The starting design is a 124-residue nanobody set against a largely helical face of the Spx/MgsR family RNA polymerase-binding regulatory protein of Lactococcus garvieae. All structures and outcomes here are computed predictions, and no binding has been measured.

Target: MIKIYTTSSASSRKAIDWLVSHNLNFKEINWKSHSMTMEEFFKILSLTEKGISEIISKKCLAYHTFSTSLNNLTLEEVFMCVQAQKALLRVPLIFDEHHLQVGFNSDDIRQFIPREVRKVKRNY

Starting nanobody: QVQLQESGGGLVQAGGSLRLSCAASGRTSSITLMGWFRQAPGKEREFVATVFIRSGFPVYADFVKGRFTLSRDNAKNMVYLQMNSLKPEDTAVYYCGAAERLNAGNPVADVAYWGQGTQVTVSS

A model of the two together, with the target as the first chain:
Amino acid sequence: MIKIYTTSSASSRKAIDWLVSHNLNFKEINWKSHSMTMEEFFKILSLTEKGISEIISKKCLAYHTFSTSLNNLTLEEVFMCVQAQKALLRVPLIFDEHHLQVGFNSDDIRQFIPREVRKVKRNY
Amino acid sequence: QVQLQESGGGLVQAGGSLRLSCAASGRTSSITLMGWFRQAPGKEREFVATVFIRSGFPVYADFVKGRFTLSRDNAKNMVYLQMNSLKPEDTAVYYCGAAERLNAGNPVADVAYWGQGTQVTVSS
């Protein structure tokens, strides 16, 4: 089951429109009003290649103070920071059991299309 | 087994300042986070500012916008909130809270111990 964390941004809308246009089942979660569980936060981290840095926004004001202390924080403390300062999370955040995409990229989002569908189209 | 005592509330005109103090006593070695929360009439209690005890890293709610500063005196088990540029919307009962574990990652939900609260009233 695909989950997508969104805000009111244009990139979030593009990601939703793409998923709808490809008839994929997904659950949209409005990040500003949501409390992510610690279990889900660790699941998302397990899907990253480089860890927490992949999902943290470097463009927000909170990043500057956060980044200077990051090495001194436990993962539980980082999770609380992200929950308390929602601008720290990069959105849209799109994932399922095995795949993760941070932000919207029209090529990378194709990883959520089932492999059987991709193989059939390629064979022709 | 942890007691929290707030002080420093009162009535102040808009643009004014107050300093809140919270003293922790009892089995304080188990506390990982301390801080300030507020509740206006008819609203849910909300996070204002907290500090992780081991690292000293503070986390502020977005509405603070640099107006409040959290500080601490670990030798005395004290946490302070310096509130500047107060606005009428800052009117609320302010609570000191302490957490032992960060299970939910929501500061309000993780608090295990609450103080009695101190009223802050900001008149226009």

Numbering runs sequentially along each chain, with no antibody scheme. In CDR2, Phe52 rests on target Leu73, Glu77, Met80 and Cys81, Phe57 covers target Thr65, Phe66, Ser69, Leu73 and Cys81, and Val59 meets target Gln85. Leu102 of CDR3 lies across target Glu76, Glu77 and Met80. Binder Leu33 and Pro107 also touch that methionine, while framework Phe47 sits on target Ala84. Each variant is compared with its parent, the best design so far.

The first variant has methionine in place of Ser55, lysine in place of Leu102 and methionine in place of Asn103. The modelled interaction gets much weaker, with no reliable pose. Lysine might seem suited to target Glu76 and Glu77, but nearby opposite charges do not guarantee a salt bridge.

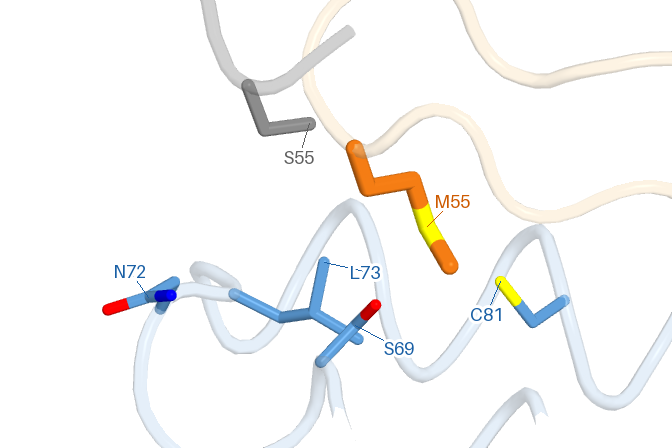
Methionine (orange) in place of Ser55 (gray), with target Ser69, Asn72, Leu73 and Cys81 in blue. Each close-up shows one of several predicted models, with close polar atoms joined by dashes; a bond that most other predictions lack is treated as absent in the text.

Tyrosine in place of Leu102, with glutamate in place of Gly105, weakens the modelled interaction. The binder's placement becomes uncertain. Both substitutions add bulk near target Met80, so crowding is one possible cause.

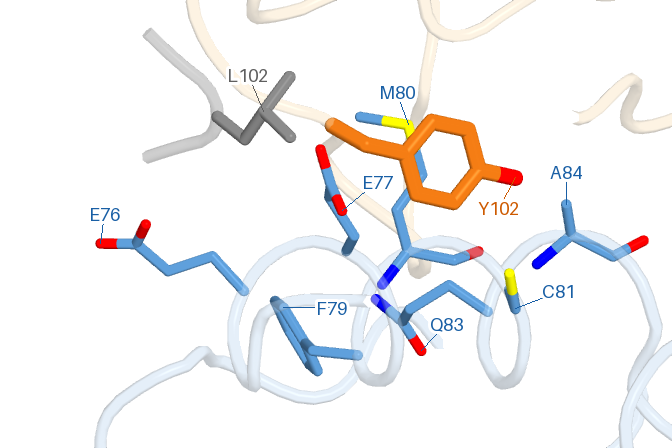
Tyrosine in place of Leu102, overlaid on the parent's pose near target Glu76, Glu77 and Met80.

Next come tryptophan in place of Phe57, alanine in place of Leu102 and tyrosine in place of Asp110. The modelled interaction is far weaker, and no dependable pose emerges. Two well-engaged side chains change size at once, and their effects cannot be separated.

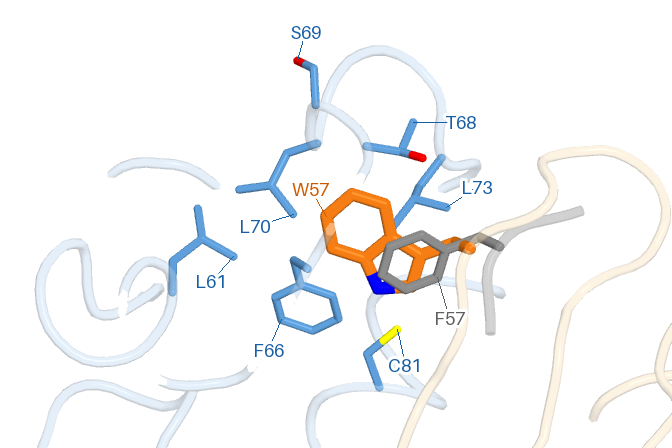
Tryptophan in place of Phe57, among target Phe66, Ser69, Leu73 and Cys81.

With isoleucine in place of Leu33, alanine in place of Leu102 and tyrosine in place of Gly105, the modelled interaction gets weaker. All three positions border target Met80 in the parent. The fit around it may be disturbed, though the new pose is too uncertain to tell.

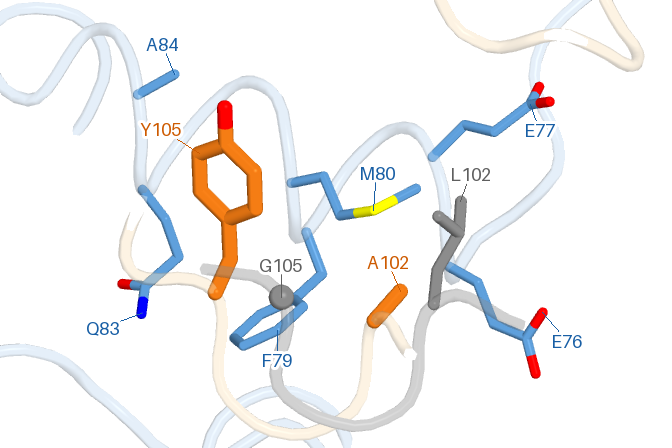
Tyrosine in place of Gly105 and alanine in place of Leu102, near target Glu76, Met80 and Gln83.

Serine in place of Val59, on its own, makes the modelled interaction much weaker. Valine lies against target Gln85, whereas the variant has no settled placement. A small hydroxyl side chain probably cannot replace valine's nonpolar surface, which is useful even against a polar residue.

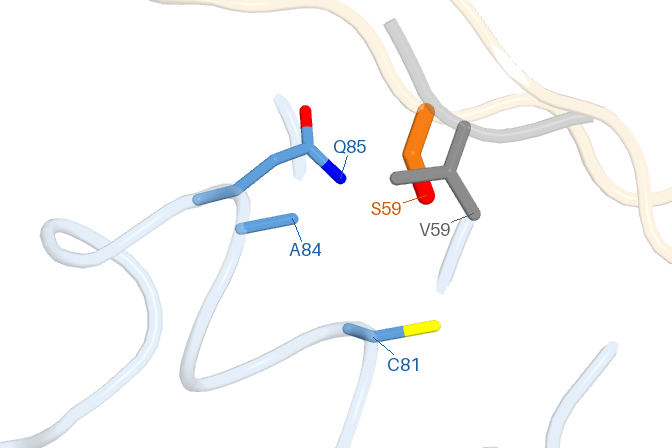
Serine in place of Val59, beside target Cys81, Ala84 and Gln85.

Another single substitution puts arginine in place of Phe52, and the modelled interaction weakens sharply. No trustworthy pose remains. Although target Glu77 is close, the ring also covers target Leu73, Met80 and Cys81, a nonpolar patch likely to be a poor home for a charge.

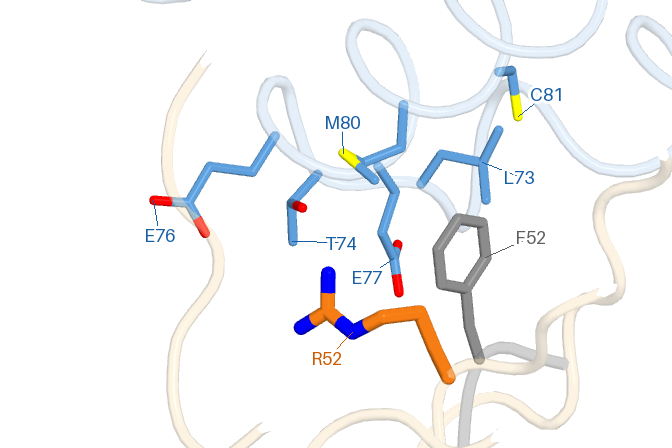
Arginine in place of Phe52, with target Leu73, Glu77, Met80 and Cys81.

Serine in place of Phe52 comes with valine in place of Ala104 and histidine in place of Asn106. The result is a much weaker modelled interaction, without a clear pose. Losing the ring is the likeliest cause, since the other two positions only graze the target in the parent.

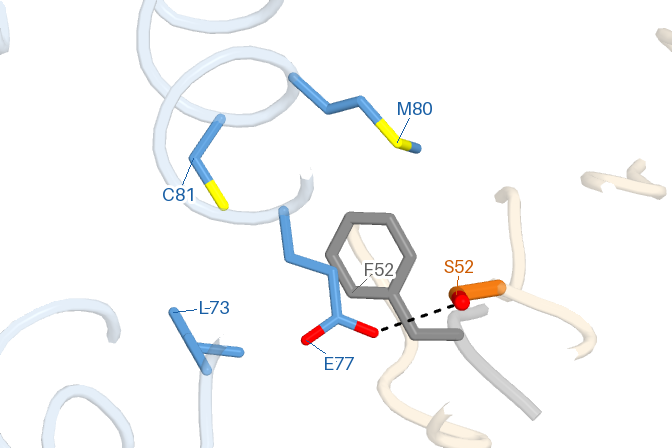
Serine in place of Phe52, facing target Leu73, Glu77, Met80 and Cys81.

With phenylalanine in place of Asn103, the modelled interaction gets stronger. The asparagine only brushes target Met38, while the ring settles on target Met80, and aromatic rings often pair well with methionine. Binder Pro107 gives up its contact with Met80, but binder Asp62 now meets target Gln85 and hydrogen-bonds to the backbone of target Lys86, so the benefit may extend beyond the ring. This variant becomes the parent.

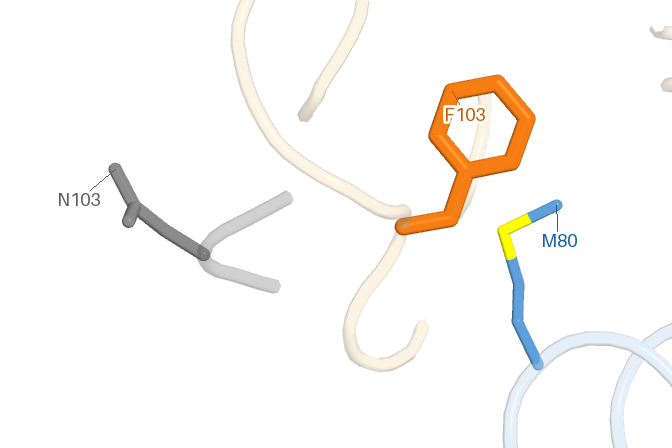
Phenylalanine in place of Asn103 by target Met80, with the earlier binder overlaid on the new pose.

Valine in place of Arg54 and histidine in place of Leu102 leave the modelled interaction far weaker and the pose in doubt. In the parent, Arg54 forms a salt bridge with target Glu77 and a hydrogen bond to the backbone of target Asn72. A valine side chain can do neither, although losing the leucine may matter too.

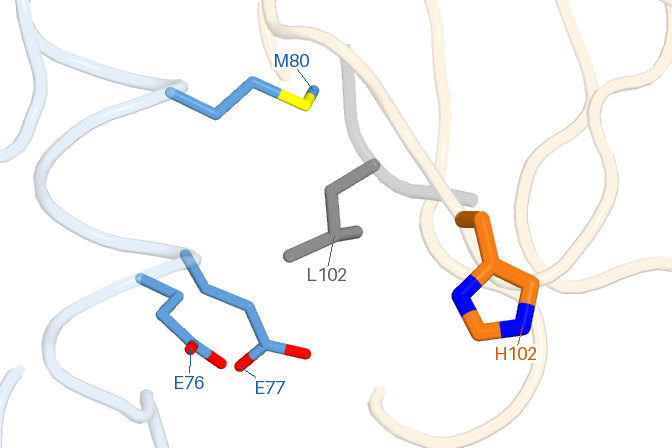
Histidine in place of Leu102, overlaid on the parent's pose by target Glu76, Glu77 and Met80.

Glycine in place of Ala104 weakens the modelled interaction. Both residues make only glancing contacts, and the larger differences lie elsewhere. Binder Pro107 regains target Met80, but binder Phe52 leaves target Leu73, and target Gln85 loses its backbone hydrogen bond from binder Tyr60 and its packing with binder Asp62. A more flexible loop may be shifting how the nanobody sits.

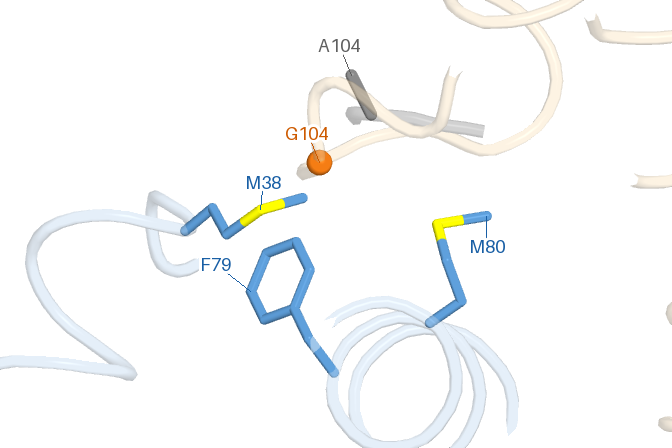
Glycine in place of Ala104, near target Met38, Phe79 and Met80.

The next variant combines aspartate in place of Phe103, glycine in place of Ala104 and glycine in place of Asp110. The modelled interaction gets stronger. Asp103 lies against target Met38 instead of Met80, Gly104 remains peripheral, and position 110 has no lasting contact before or after. Binder Pro107 gains target Met80 and Ala84, and binder Arg54 gains target Thr74, while binder Leu33, Phe52 and Val59 lose target Met80, Leu73 and Cys81, respectively.

All three substitutions pass into the new parent, and none can be credited alone. Since Gly104 is unfavorable by itself, its companions presumably alter or outweigh its effect.

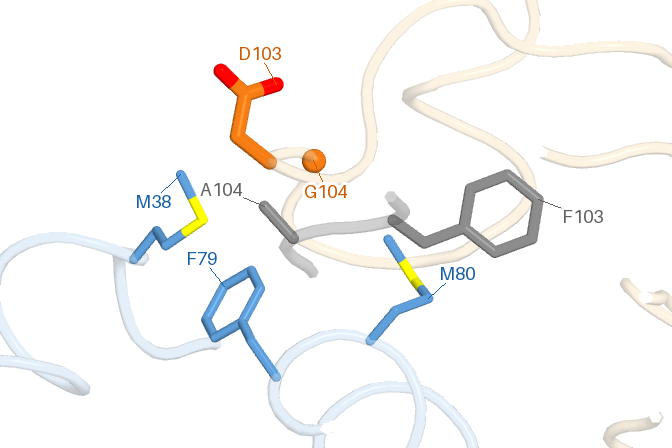
Aspartate in place of Phe103 and glycine in place of Ala104 near target Met38, Phe79 and Met80, with the earlier binder overlaid on the new pose.

On this parent, methionine in place of Ser55, serine in place of Val59 and tyrosine in place of Leu102 give a much weaker modelled interaction, with no reliable placement. Ser55 by now hydrogen-bonds to target Glu77, which methionine's side chain cannot do, and serine at 59 has already been costly alone.

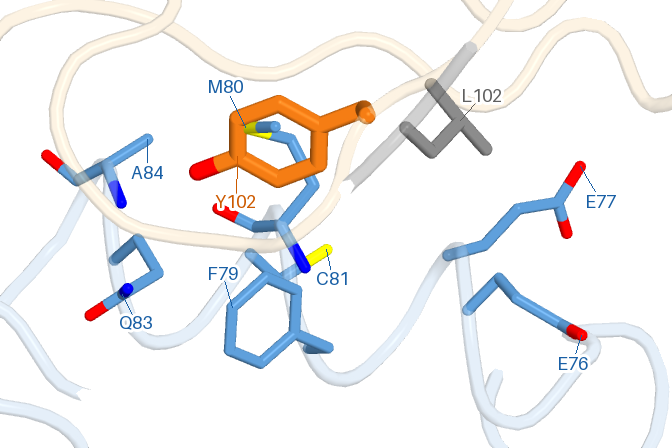
Tyrosine in place of Leu102, superposed on the parent's pose near target Glu76, Glu77 and Met80.

Leucine in place of Asp103 weakens the modelled interaction greatly. Aspartate's contact with target Met38 gives way to a faint touch on Met80, and binder Pro107 loses target Ala84. Given that phenylalanine helps in an earlier background, shape and loop context seem to matter more here than hydrophobicity.

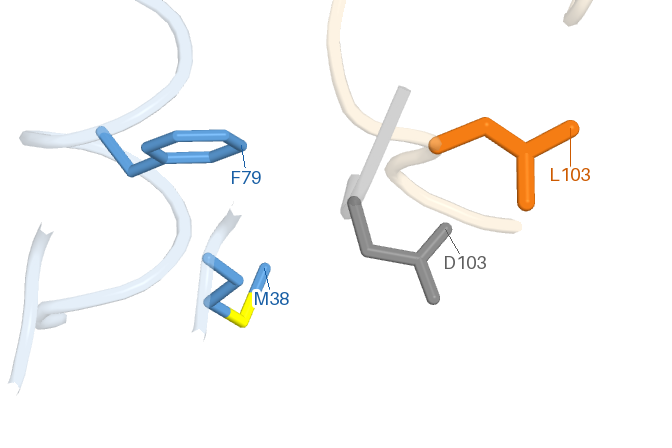
Leucine in place of Asp103, with target Met38 and Phe79.

When aspartate in place of Ser55 accompanies leucine in place of Asp103, the modelled interaction is again far weaker than the parent's. The pose is unresolved. Asp55 could repel target Glu77, the serine's former partner, but the leucine alone may explain the loss.

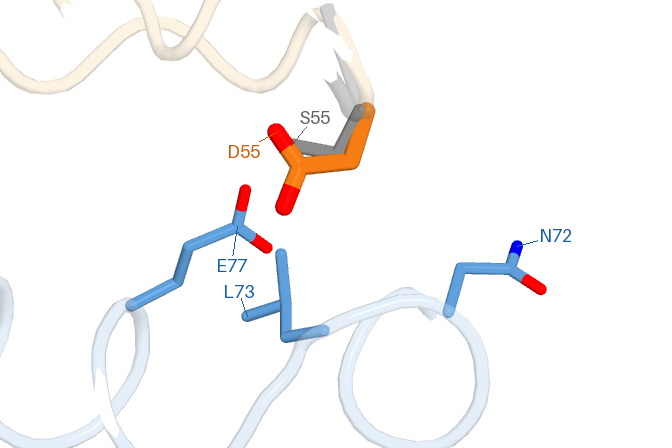
Aspartate in place of Ser55, overlaid on the parent's pose by target Asn72, Leu73 and Glu77.

Within CDR3, asparagine in place of Leu102, tryptophan in place of Gly104 and histidine in place of Gly105 make the modelled interaction much weaker. Asn102 keeps target Glu76 but trades Glu77 for Met80. Trp104 also reaches that methionine, which binder Pro107 leaves, and His105 lies against target Ser35 with a backbone hydrogen bond. These contacts do not readily explain so large a loss, a reminder that new contacts need not mean a better fit.

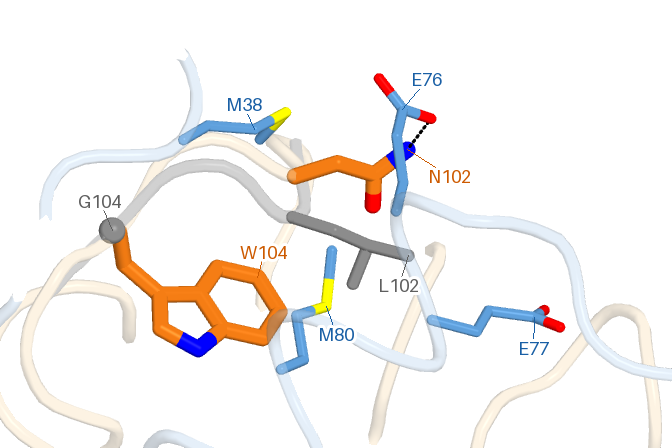
Asparagine in place of Leu102 and tryptophan in place of Gly104, with target Met38, Glu76, Glu77 and Met80.

Isoleucine in place of Phe52, asparagine in place of Ser55 and lysine in place of Leu102 together yield a far weaker modelled interaction. All three parent residues touch target Glu77, so the fit around it plausibly suffers, but there is no dependable pose to inspect.

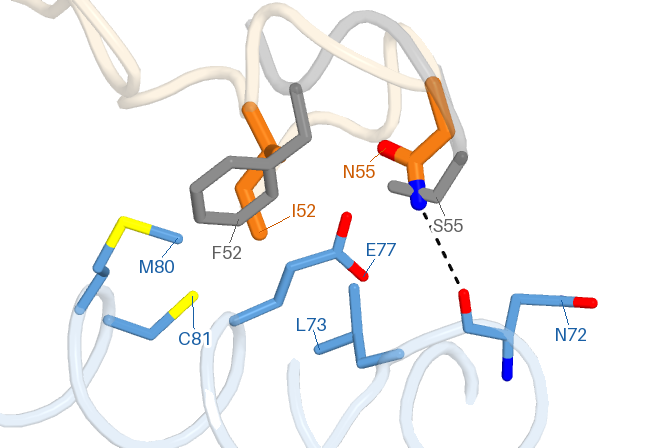
Isoleucine in place of Phe52 and asparagine in place of Ser55, near target Leu73, Glu77 and Met80.

With lysine in place of Thr32 and alanine in place of Gly105, the modelled interaction gets stronger. Thr32 in CDR1 has no stable partner, whereas the longer, positive lysine forms a salt bridge with target Glu76. Gly105 only skims target Ser35 and Gln83, while Ala105 makes a backbone hydrogen bond to Gln83. Either or both may contribute, and both are kept. Here a positive charge reaches the acidic patch with Leu102 still in place.

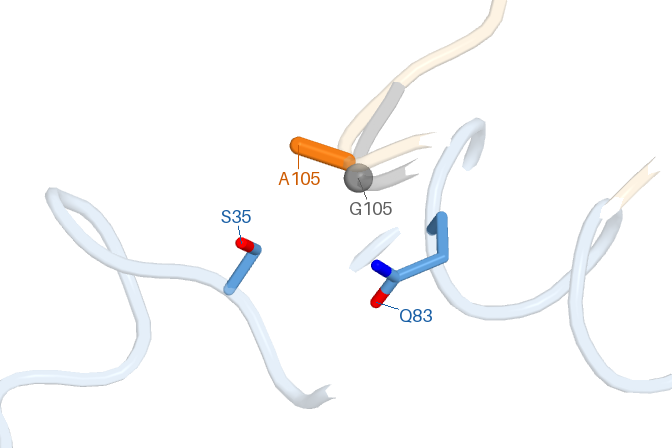
Alanine in place of Gly105, with target Ser35 and Gln83.

This variant is the best overall, with a modelled interaction far stronger than the starting design's and a confidently predicted interface. It differs from the start by Lys32, Asp103, Gly104, Ala105 and Gly110.

Final nanobody: QVQLQESGGGLVQAGGSLRLSCAASGRTSSIKLMGWFRQAPGKEREFVATVFIRSGFPVYADFVKGRFTLSRDNAKNMVYLQMNSLKPEDTAVYYCGAAERLDGANPVAGVAYWGQGTQVTVSS

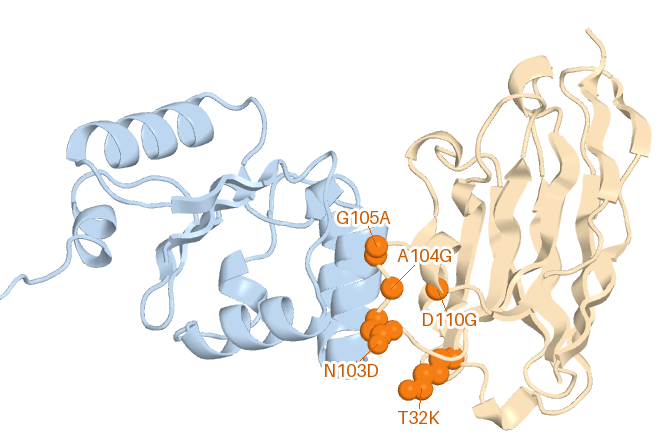
The whole final complex, with the target pale blue, the binder pale orange and side chains that differ from the start as orange spheres.

For this target, the predictions favor a nonpolar center with polar contacts around it. The binder's aromatic Phe52 and Phe57 cover the helical surface that includes target Phe66, Leu73, Met80 and Cys81. Binder Pro107 meets target Met80 and, with binder Phe47, target Ala84, while binder Val59 and Leu102 offer aliphatic surfaces to target Gln85 and the Glu76–Glu77 pair. Those glutamates suit positive or hydrogen-bonding partners, supplied by binder Lys32, Arg54 and Ser55. In the final CDR3, the predictions favor aspartate over leucine at 103, beside target Met38, and small residues at 104 and 105 make backbone hydrogen bonds to target Gln83.

The clearest things to avoid, each tested alone, are arginine at binder position 52, serine at 59 and leucine at 103. Every variant that replaces Arg54, Ser55, Phe57 or Leu102, or puts a large residue at 105, also has a weaker predicted interaction, but those substitutions always come with others, so their individual costs remain uncertain.